The binding site on this histidine kinase from Bradymonadaceae posed a problem of mixed chemistry. Its helices displayed aliphatic and aromatic side chains among charged ones, beside strands bearing hydroxyl groups, so a minibinder had to cover nonpolar surface without stranding polar groups. All structures here were modelled, and every statement about binding is a prediction drawn from them, not a measurement.

Target sequence: MNSMVGDLLNRKGRFVHSIDPGATVFDAISKMVDLSIGSLLVVDNTQALAGIITSTDYLKKVALQGRSSRTSFVIEIMNPDLVFINERFSIPRCLYLMTEHRVHYLPVLEDGELSGIISIGDCAREIAYDHDVTVQYFTDLIERRYPV

Starting binder: GVFDIDTDDAVFIAVFENEDEGDSEEEIIEKIKELIKLLRKNQRKVFKAAEDADDDDDPDDLKDLAKIYEIIKAAFDNLKKLYERLRKAEEKQ

Co-folded model of the target and the binder:
């Protein structure tokens, strides 16, 4: 009735689109365009979480600065200050954290390893699912115990 | 990490223990009243997130947020209808 992050990841899948900190900004924006996403996690070969890079980072830190995306590297413009969670967080709380910290994604770490990632849309869809299940539960209970 | 101190969700977990369906009509009414409050709070969180959404969010999420909001609103409206049915049944007793 009240999903946790682990439940959401089991339904959504745990694959994370990411980019290496040593990749070029050109490779990062190419990947964002090809996948139709606005952000990528920055993760090295050991799955160590290094940061996040966004379309806005490219625009502000590369394009508008007259720099080349082909000679700029992800590590130079990414945001290394991450807000992350574990699998036992509630979904409404995750949505609150995204709003309060002005973040678009929450990386999920379990036992020090990247376990997945959730977005605002993931949280909203899961809240809708939980609410629908909850309403159906009480509808069935009341119809059984208090038939019209 | 983030230290999580918000306890709003604990009410949902406690309410839905399947082994105890022995709740009185009054207890069920109170649970539904608290659920209505919680659904409204969550609806507001989704609305706030939708207002704050921008180009750094997934395009599919941006596309879907209005539809998701309507689904949450429908769940809330259905729960209110259920509460009204139970209240009217009490009035006939």
């Amino acid at each position: 009735m009240n999903s946790m992050v682990g439940d959401l990841l089991n339904r959504k899948g745990r694959f994370v689109h990411s980019i290496d900190p040593g990749a070029t900004v050109f490779d990062a924006i190419s990947k964002m365009v090809d996948l139709s996403i606005g952000s990528l996690l920055v993760v090295d070969n050991t799955q160590a979480l290094a940061g996040i890079i966004t379309s806005t980072d490219y625009l502000k830190k590369v394009a508008l600065q007259g720099r080349s995306s082909r000679t700029s590297f992800v590590i130079e413009i990414m945001n290394p200050d991450l807000v992350f969670i574990n699998e036992r967080f509630s979904i409404p709380r995750c949505l609150y954290l995204m709003t309060e910290h002005r973040v678009h994604y929450l990386p999920v770490l379990e036992d020090g390893e990247l376990s997945g990632i959730i977005s605002i849309g993931d949280c909203a869809r899961e809240i809708a699912y939980d609410h629908d299940v909850t309403v159906q539960y009480f509808t069935d209970l009341i119809e059984r115990r208090y038939p019209v | 990490g983030v230290f999580d101190i918000d306890t709003d969700d604990a009410v949902f977990i406690a309410v839905f223990e399947n082994e105890d369906e022995g709740d009185s009509e009054e207890e069920i009414i109170e649970k539904i009243k608290e659920l209505i409050k919680l659904l409204r709070k969550n609806q507001r969180k989704v609305f706030k997130a939708a207002e704050d959404a921008d180009d750094d969010d997934d395009p599919d999420d941006l596309k879907d947020l209005a539809k998701i909001y309507e689904i949450i609103k429908a769940a809330f409206d259905n729960l209110k209808k259920l509460y009204e049915r139970l209240r009217k049944a009490e009035e006939k007793q």

Each substitution was made in the binder's parent sequence, the best design up to that point.

## Trial 1: I68L

I68, in the binder's third helix, lay against the target's A124 and R125. With I68L, the binder was predicted to grip far worse, and no reliable bound arrangement emerged. Since the two residues are isomers, side-chain shape probably mattered here more than greasiness.

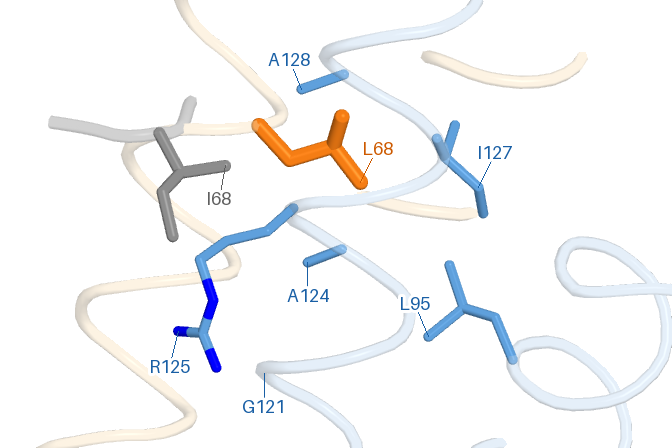
I68L near the target's A124, R125 and A128, with the old side chain gray, the new one orange and target residues blue. Each close-up shows one of several predicted models, with close polar atoms joined by dashes; only those that persist from model to model count as bonds in the text.

## Trial 2: I13H/K45L

In the first helix, I13 grazed the target's N2; in the second, K45 rested on its L95. Grafting I13H/K45L onto the parent sequence improved the predicted grip, and both were carried forward.

H13 made no persistent contact, while L45 met the target's P92, L95 and Y96, a patch plausibly better suited to leucine than to charged lysine. Binder F3 and I5 gained packing nearby, although D4 lost its salt bridge to the target's R93. Neither substitution could be credited alone.

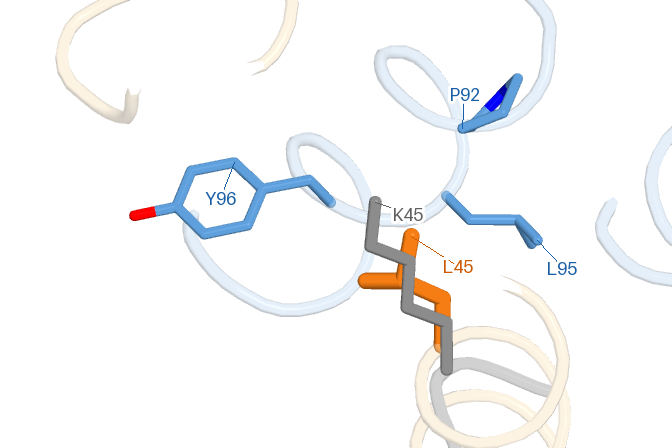
K45L beside the target's P92, L95 and Y96.

## Trial 3: F12S/P59N

F12, in the first helix, covered the target's M1 and N2, and P59, at the start of the third, met its S36 and I37. For predicted binding, F12S/P59N was severely detrimental. The model found no convincing placement. Removing the aromatic ring, the proline's rigidity or both could have been responsible.

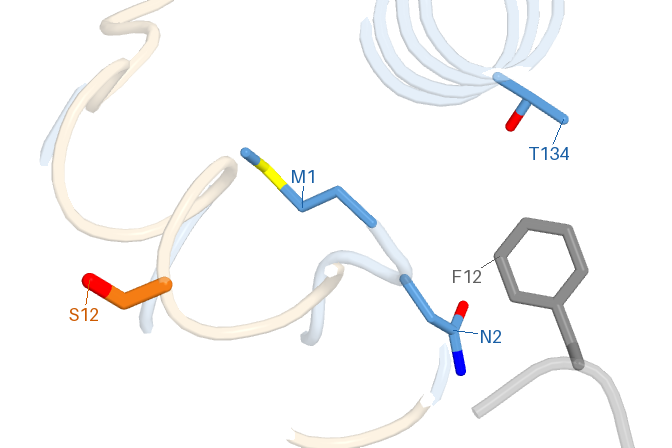
F12S, laid onto the earlier design's pose, near the target's M1, N2 and T134.

## Trial 4: V46I/D56S

V46, in the second helix, touched the target's A124 and I127. Loop residue D56 hydrogen-bonded to its S39, T54 and T56 and leaned on H104. The computed outcome for V46I/D56S was a loss.

The binder sat differently, with I46 against the target's I127, A128 and H131, and S56 making only a backbone hydrogen bond to H104. Serine probably could not sustain the carboxylate's network, though the bulkier isoleucine may also have moved the binder.

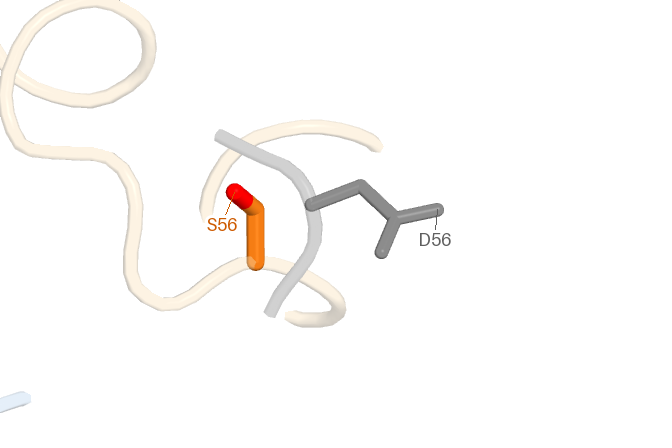
D56S, with the old binder laid onto the new pose and no target residue close enough to draw.

## Trial 5: R85K

R85, in the third helix, brushed the target's I142, E143, Y146 and V148. After R85K, the complex was expected to form less readily. Lysine kept the charge but no longer reached V148, and binder L65 lost contact with the target's I120. Arginine's reach may have helped, but such light contacts explained little.

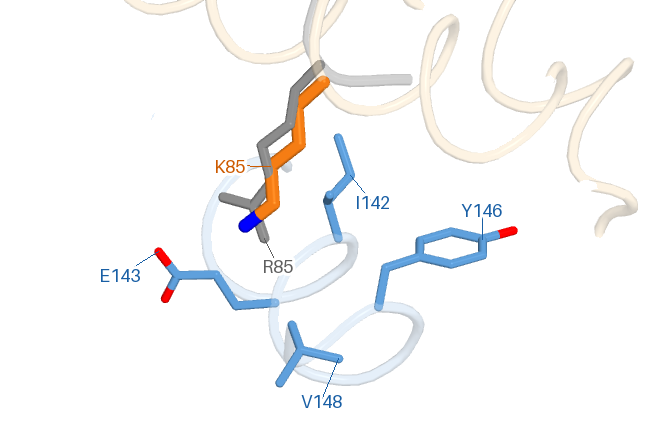
R85K near the target's I142, E143, Y146 and V148.

## Trial 6: D55L

Loop residue D55 only skimmed the target's G38 and S55. With D55L, the modelled grip was weaker. Leucine added a glancing contact with the target's L59, apparently too little to repay placing a nonpolar group in this acidic loop. Elsewhere, binder D20 lost its hydrogen bond to the target's Y137.

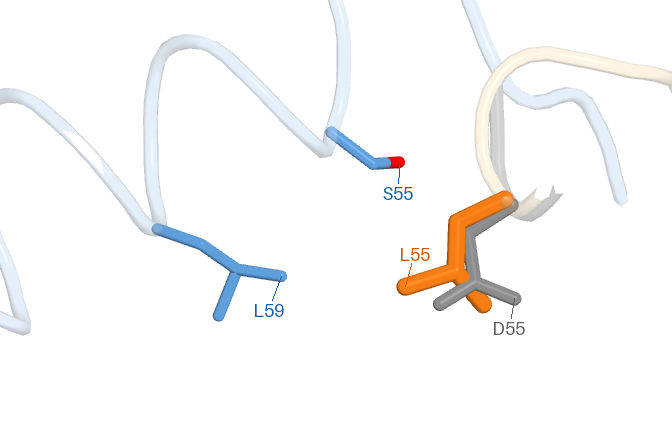
D55L beside the target's S55 and L59.

## Trial 7: D23L

D23, in the loop after the first helix, hydrogen-bonded through its backbone to the target's R145. Introducing D23L loosened the predicted grip. That bond survived, but the binder's first helix lost contacts with the target's M1, S90 and R93. Aspartate may have helped shape the loop and thereby position the helix.

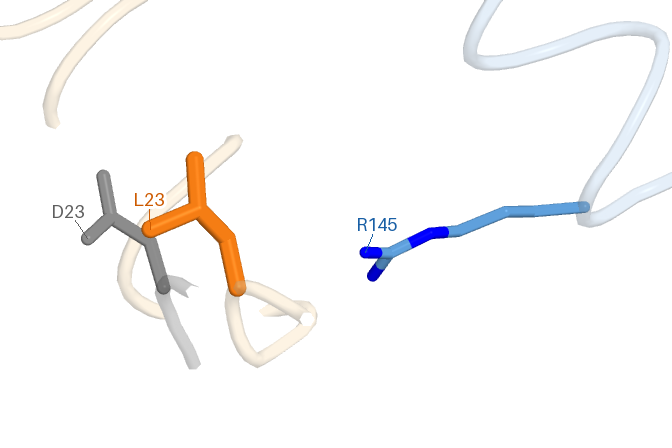
D23L beside the target's R145.

## Trial 8: L82A

L82, in the third helix, nestled against the target's F138, T139 and I142. L82A was detrimental to computed binding. Alanine only grazed I142, which binder L86 also ceased to contact. The methyl group probably left this nonpolar space underfilled.

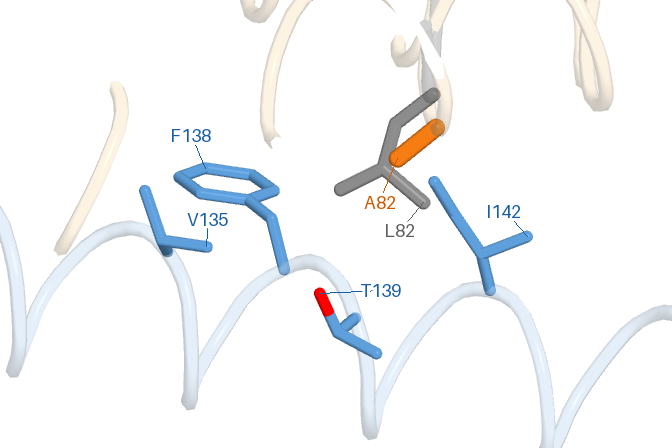
L82A near the target's F138, T139 and I142.

## Trial 9: D20P

Loop residue D20 lay against the target's Y137, hydrogen-bonded to it, and bonded through its backbone to R145. The predicted outcome for D20P was a gain, and it entered the parent sequence.

Proline kept the backbone bond and packed against both Y137 and F138. A rigid, nonpolar ring between aromatic neighbors apparently outweighed the lost side-chain hydrogen bond.

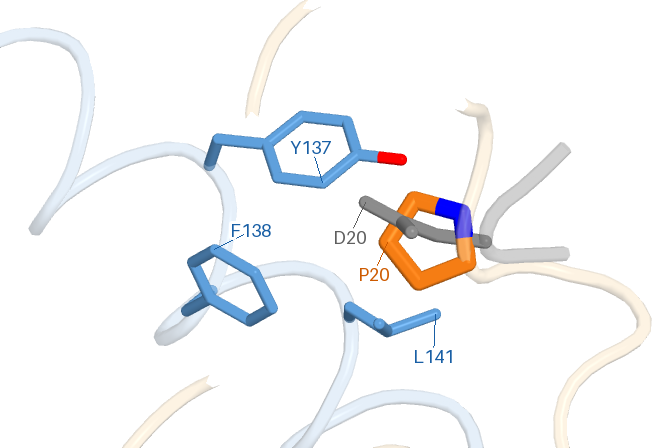
D20P beside the target's Y137, F138 and L141.

## Trial 10: D55F

D55 still had only fleeting contact with the target's G38 and S55. With D55F, the complex was predicted to form less readily. Phenylalanine packed on the target's L59, but binder V46 and L65 lost their contacts with I127 and I120. As with leucine, reaching toward L59 seemed a poor exchange for the aspartate.

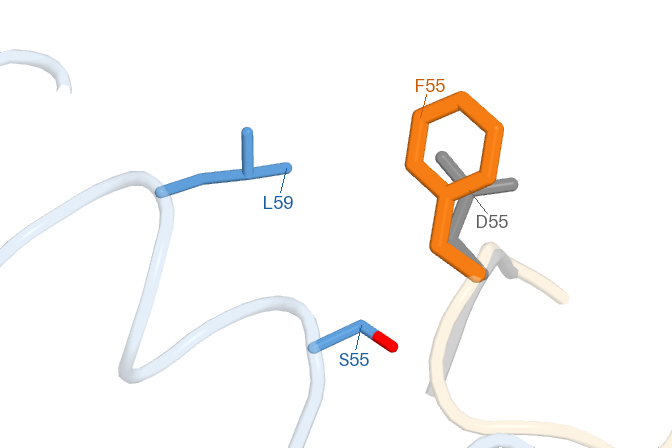
D55F beside the target's S55 and L59.

## Trial 11: L82Y

L82 remained seated against the target's F138, T139 and I142. With L82Y, the binder was expected to grip far worse. Tyrosine found no stable contact, and binder P20 and A49 lost their packing too. Taken with the alanine result, this suggested a space fitted to leucine, with no room for a phenol ring.

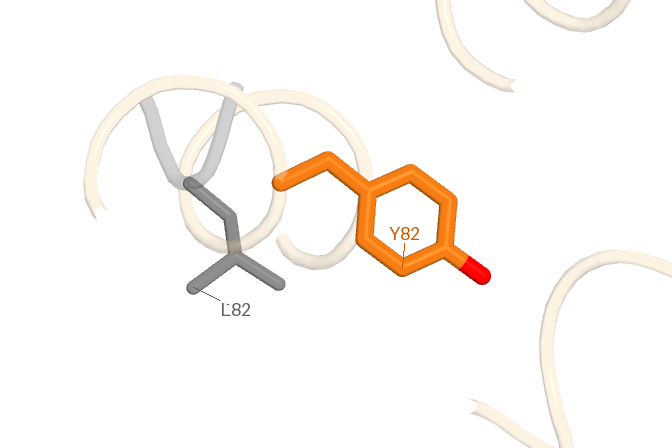
L82Y, with the old binder laid onto the new pose and no target residue close enough to draw.

## Trial 12: H13L/E25P

H13 by now hydrogen-bonded to the target's N2, while E25, opening the second helix, rested on its Y146. Adding H13L/E25P loosened the modelled grip.

P25 retained its contact, but L13 only brushed N2, and binder I5 and D6 lost their hold on the target's R93, with I5 also leaving Y96. The missing hydrogen bond may have unsettled the first helix, though an effect of proline could not be excluded.

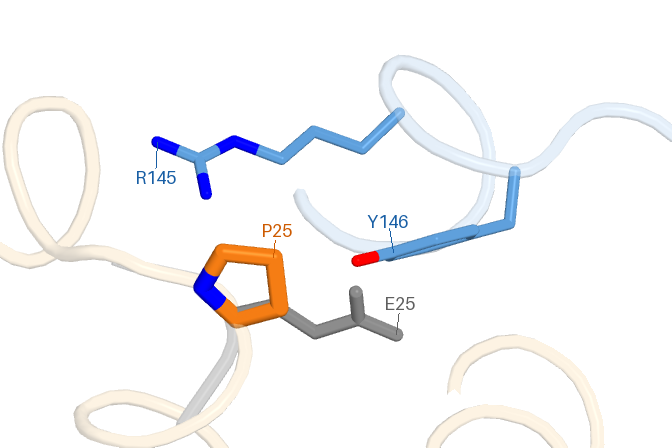
E25P near the target's R145 and Y146.

## Trial 13: L79E

L79, in the third helix, made only marginal contact with the target's V135. L79E was strongly detrimental to predicted binding, leaving no credible docked arrangement. So faint a contact could hardly explain this; a charge here may have disrupted the binder's own packing or been costly to bury.

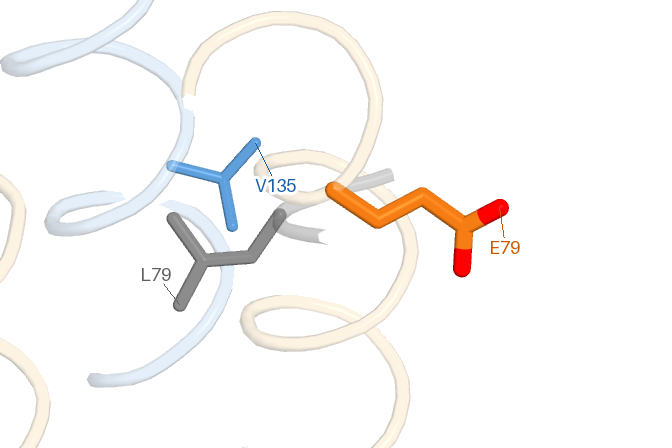
L79E, laid onto the earlier design's pose, near the target's V135.

## Trial 14: L39M

L39, in the second helix, packed against the target's H131. The computed outcome for L39M was a gain, and it was carried forward.

Methionine spanned the target's H131, T134 and V135, probably because its longer, flexible chain could follow the helical surface. Binder N42 also reached the target's I127, and R85 gained a hydrogen bond to the backbone of Y146.

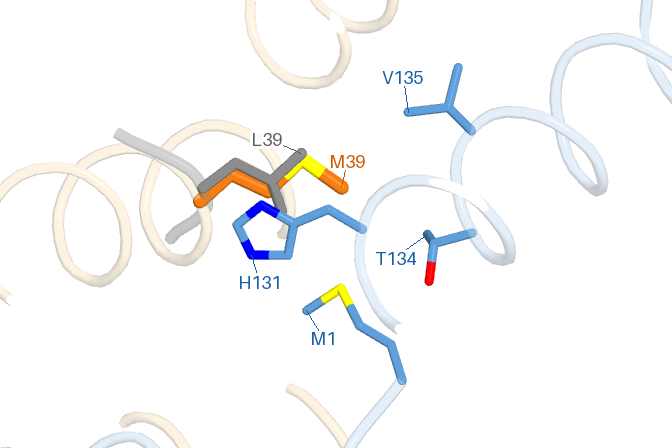
L39M beside the target's H131, T134 and V135.

## Trial 15: I5Y/D55L

I5, in the first helix, lay on the target's R93 and Y96, while D55 skimmed its G38 and S55. After I5Y/D55L, the complex was expected to form about as readily, and the parent sequence stood.

Y5 kept the same partners, L55 again grazed the target's L59, and binder D56 and D58 gained hydrogen bonds to the target's backbone. Tyrosine might have offset a cost from D55L, but the parent sequence had changed since that substitution was tried alone.

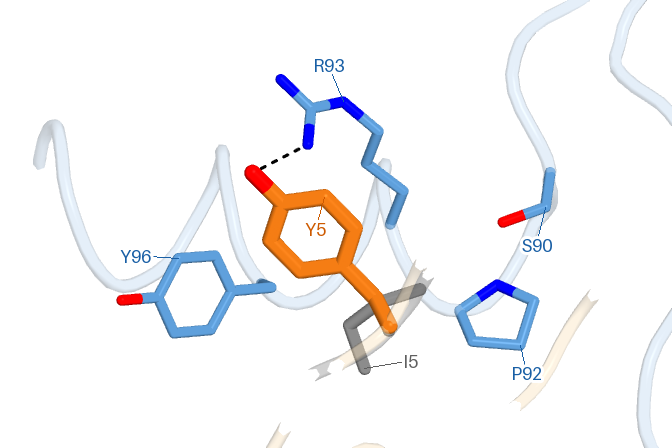
I5Y near the target's P92, R93 and Y96.

## Trial 16: I32V

I32, in the second helix, touched the target's F138. Making I32V left the predicted grip essentially unchanged, and it was not adopted. Valine still reached F138, suggesting that the extra carbon was dispensable.

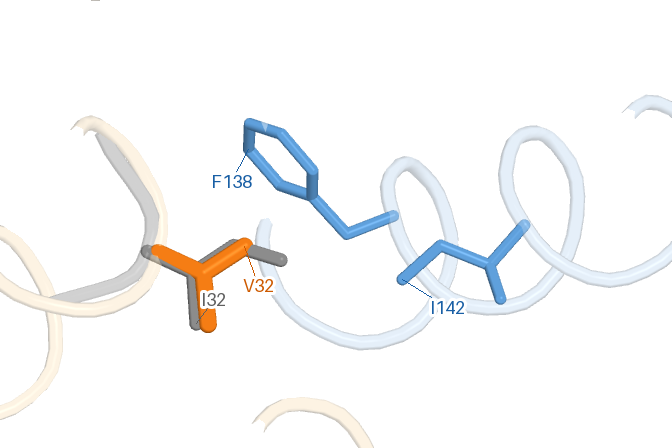
I32V near the target's F138 and I142.

## The resulting design

The best design carried I13H/D20P/L39M/K45L. It was predicted to bind far better than the starting binder, with a confidently modelled interface.

Final binder: GVFDIDTDDAVFHAVFENEPEGDSEEEIIEKIKELIKLMRKNQRLVFKAAEDADDDDDPDDLKDLAKIYEIIKAAFDNLKKLYERLRKAEEKQ

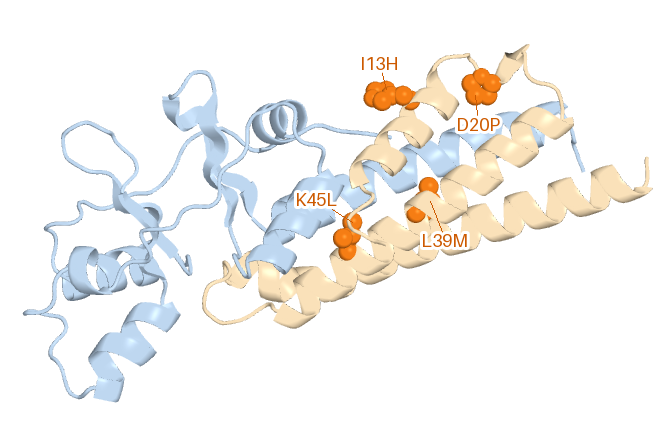
The final complex, with the target pale blue, the binder pale orange and side chains differing from the start as orange spheres.

## What the target wanted

The predictions favored closely fitted nonpolar side chains along the target's helices: isoleucine at binder position 68 against A124 and R125, leucine at 82 against F138, T139 and I142, methionine at 39 across H131 to V135, and proline at 20 beside Y137 and F138. Leucine at 45, facing P92, L95 and Y96, was favored in combination with H13. Position 32 accepted isoleucine or valine.

Polar anchors completed the modelled interface. Binder D56, D57 and D58 hydrogen-bonded to the target's T54, T56, H104 and Y105, while D61 and D64 paired with its R125, D6 with R93, and R85 with E143. Most of these were never varied.

The predictions argued against leucine at 68, alanine or tyrosine at 82, glutamate at 79, lysine at 85, and lone hydrophobic replacements of D23 or D55. They also favored keeping the binder's F12, P59, V46, D56, H13 and E25, although the evidence for these came only from paired substitutions.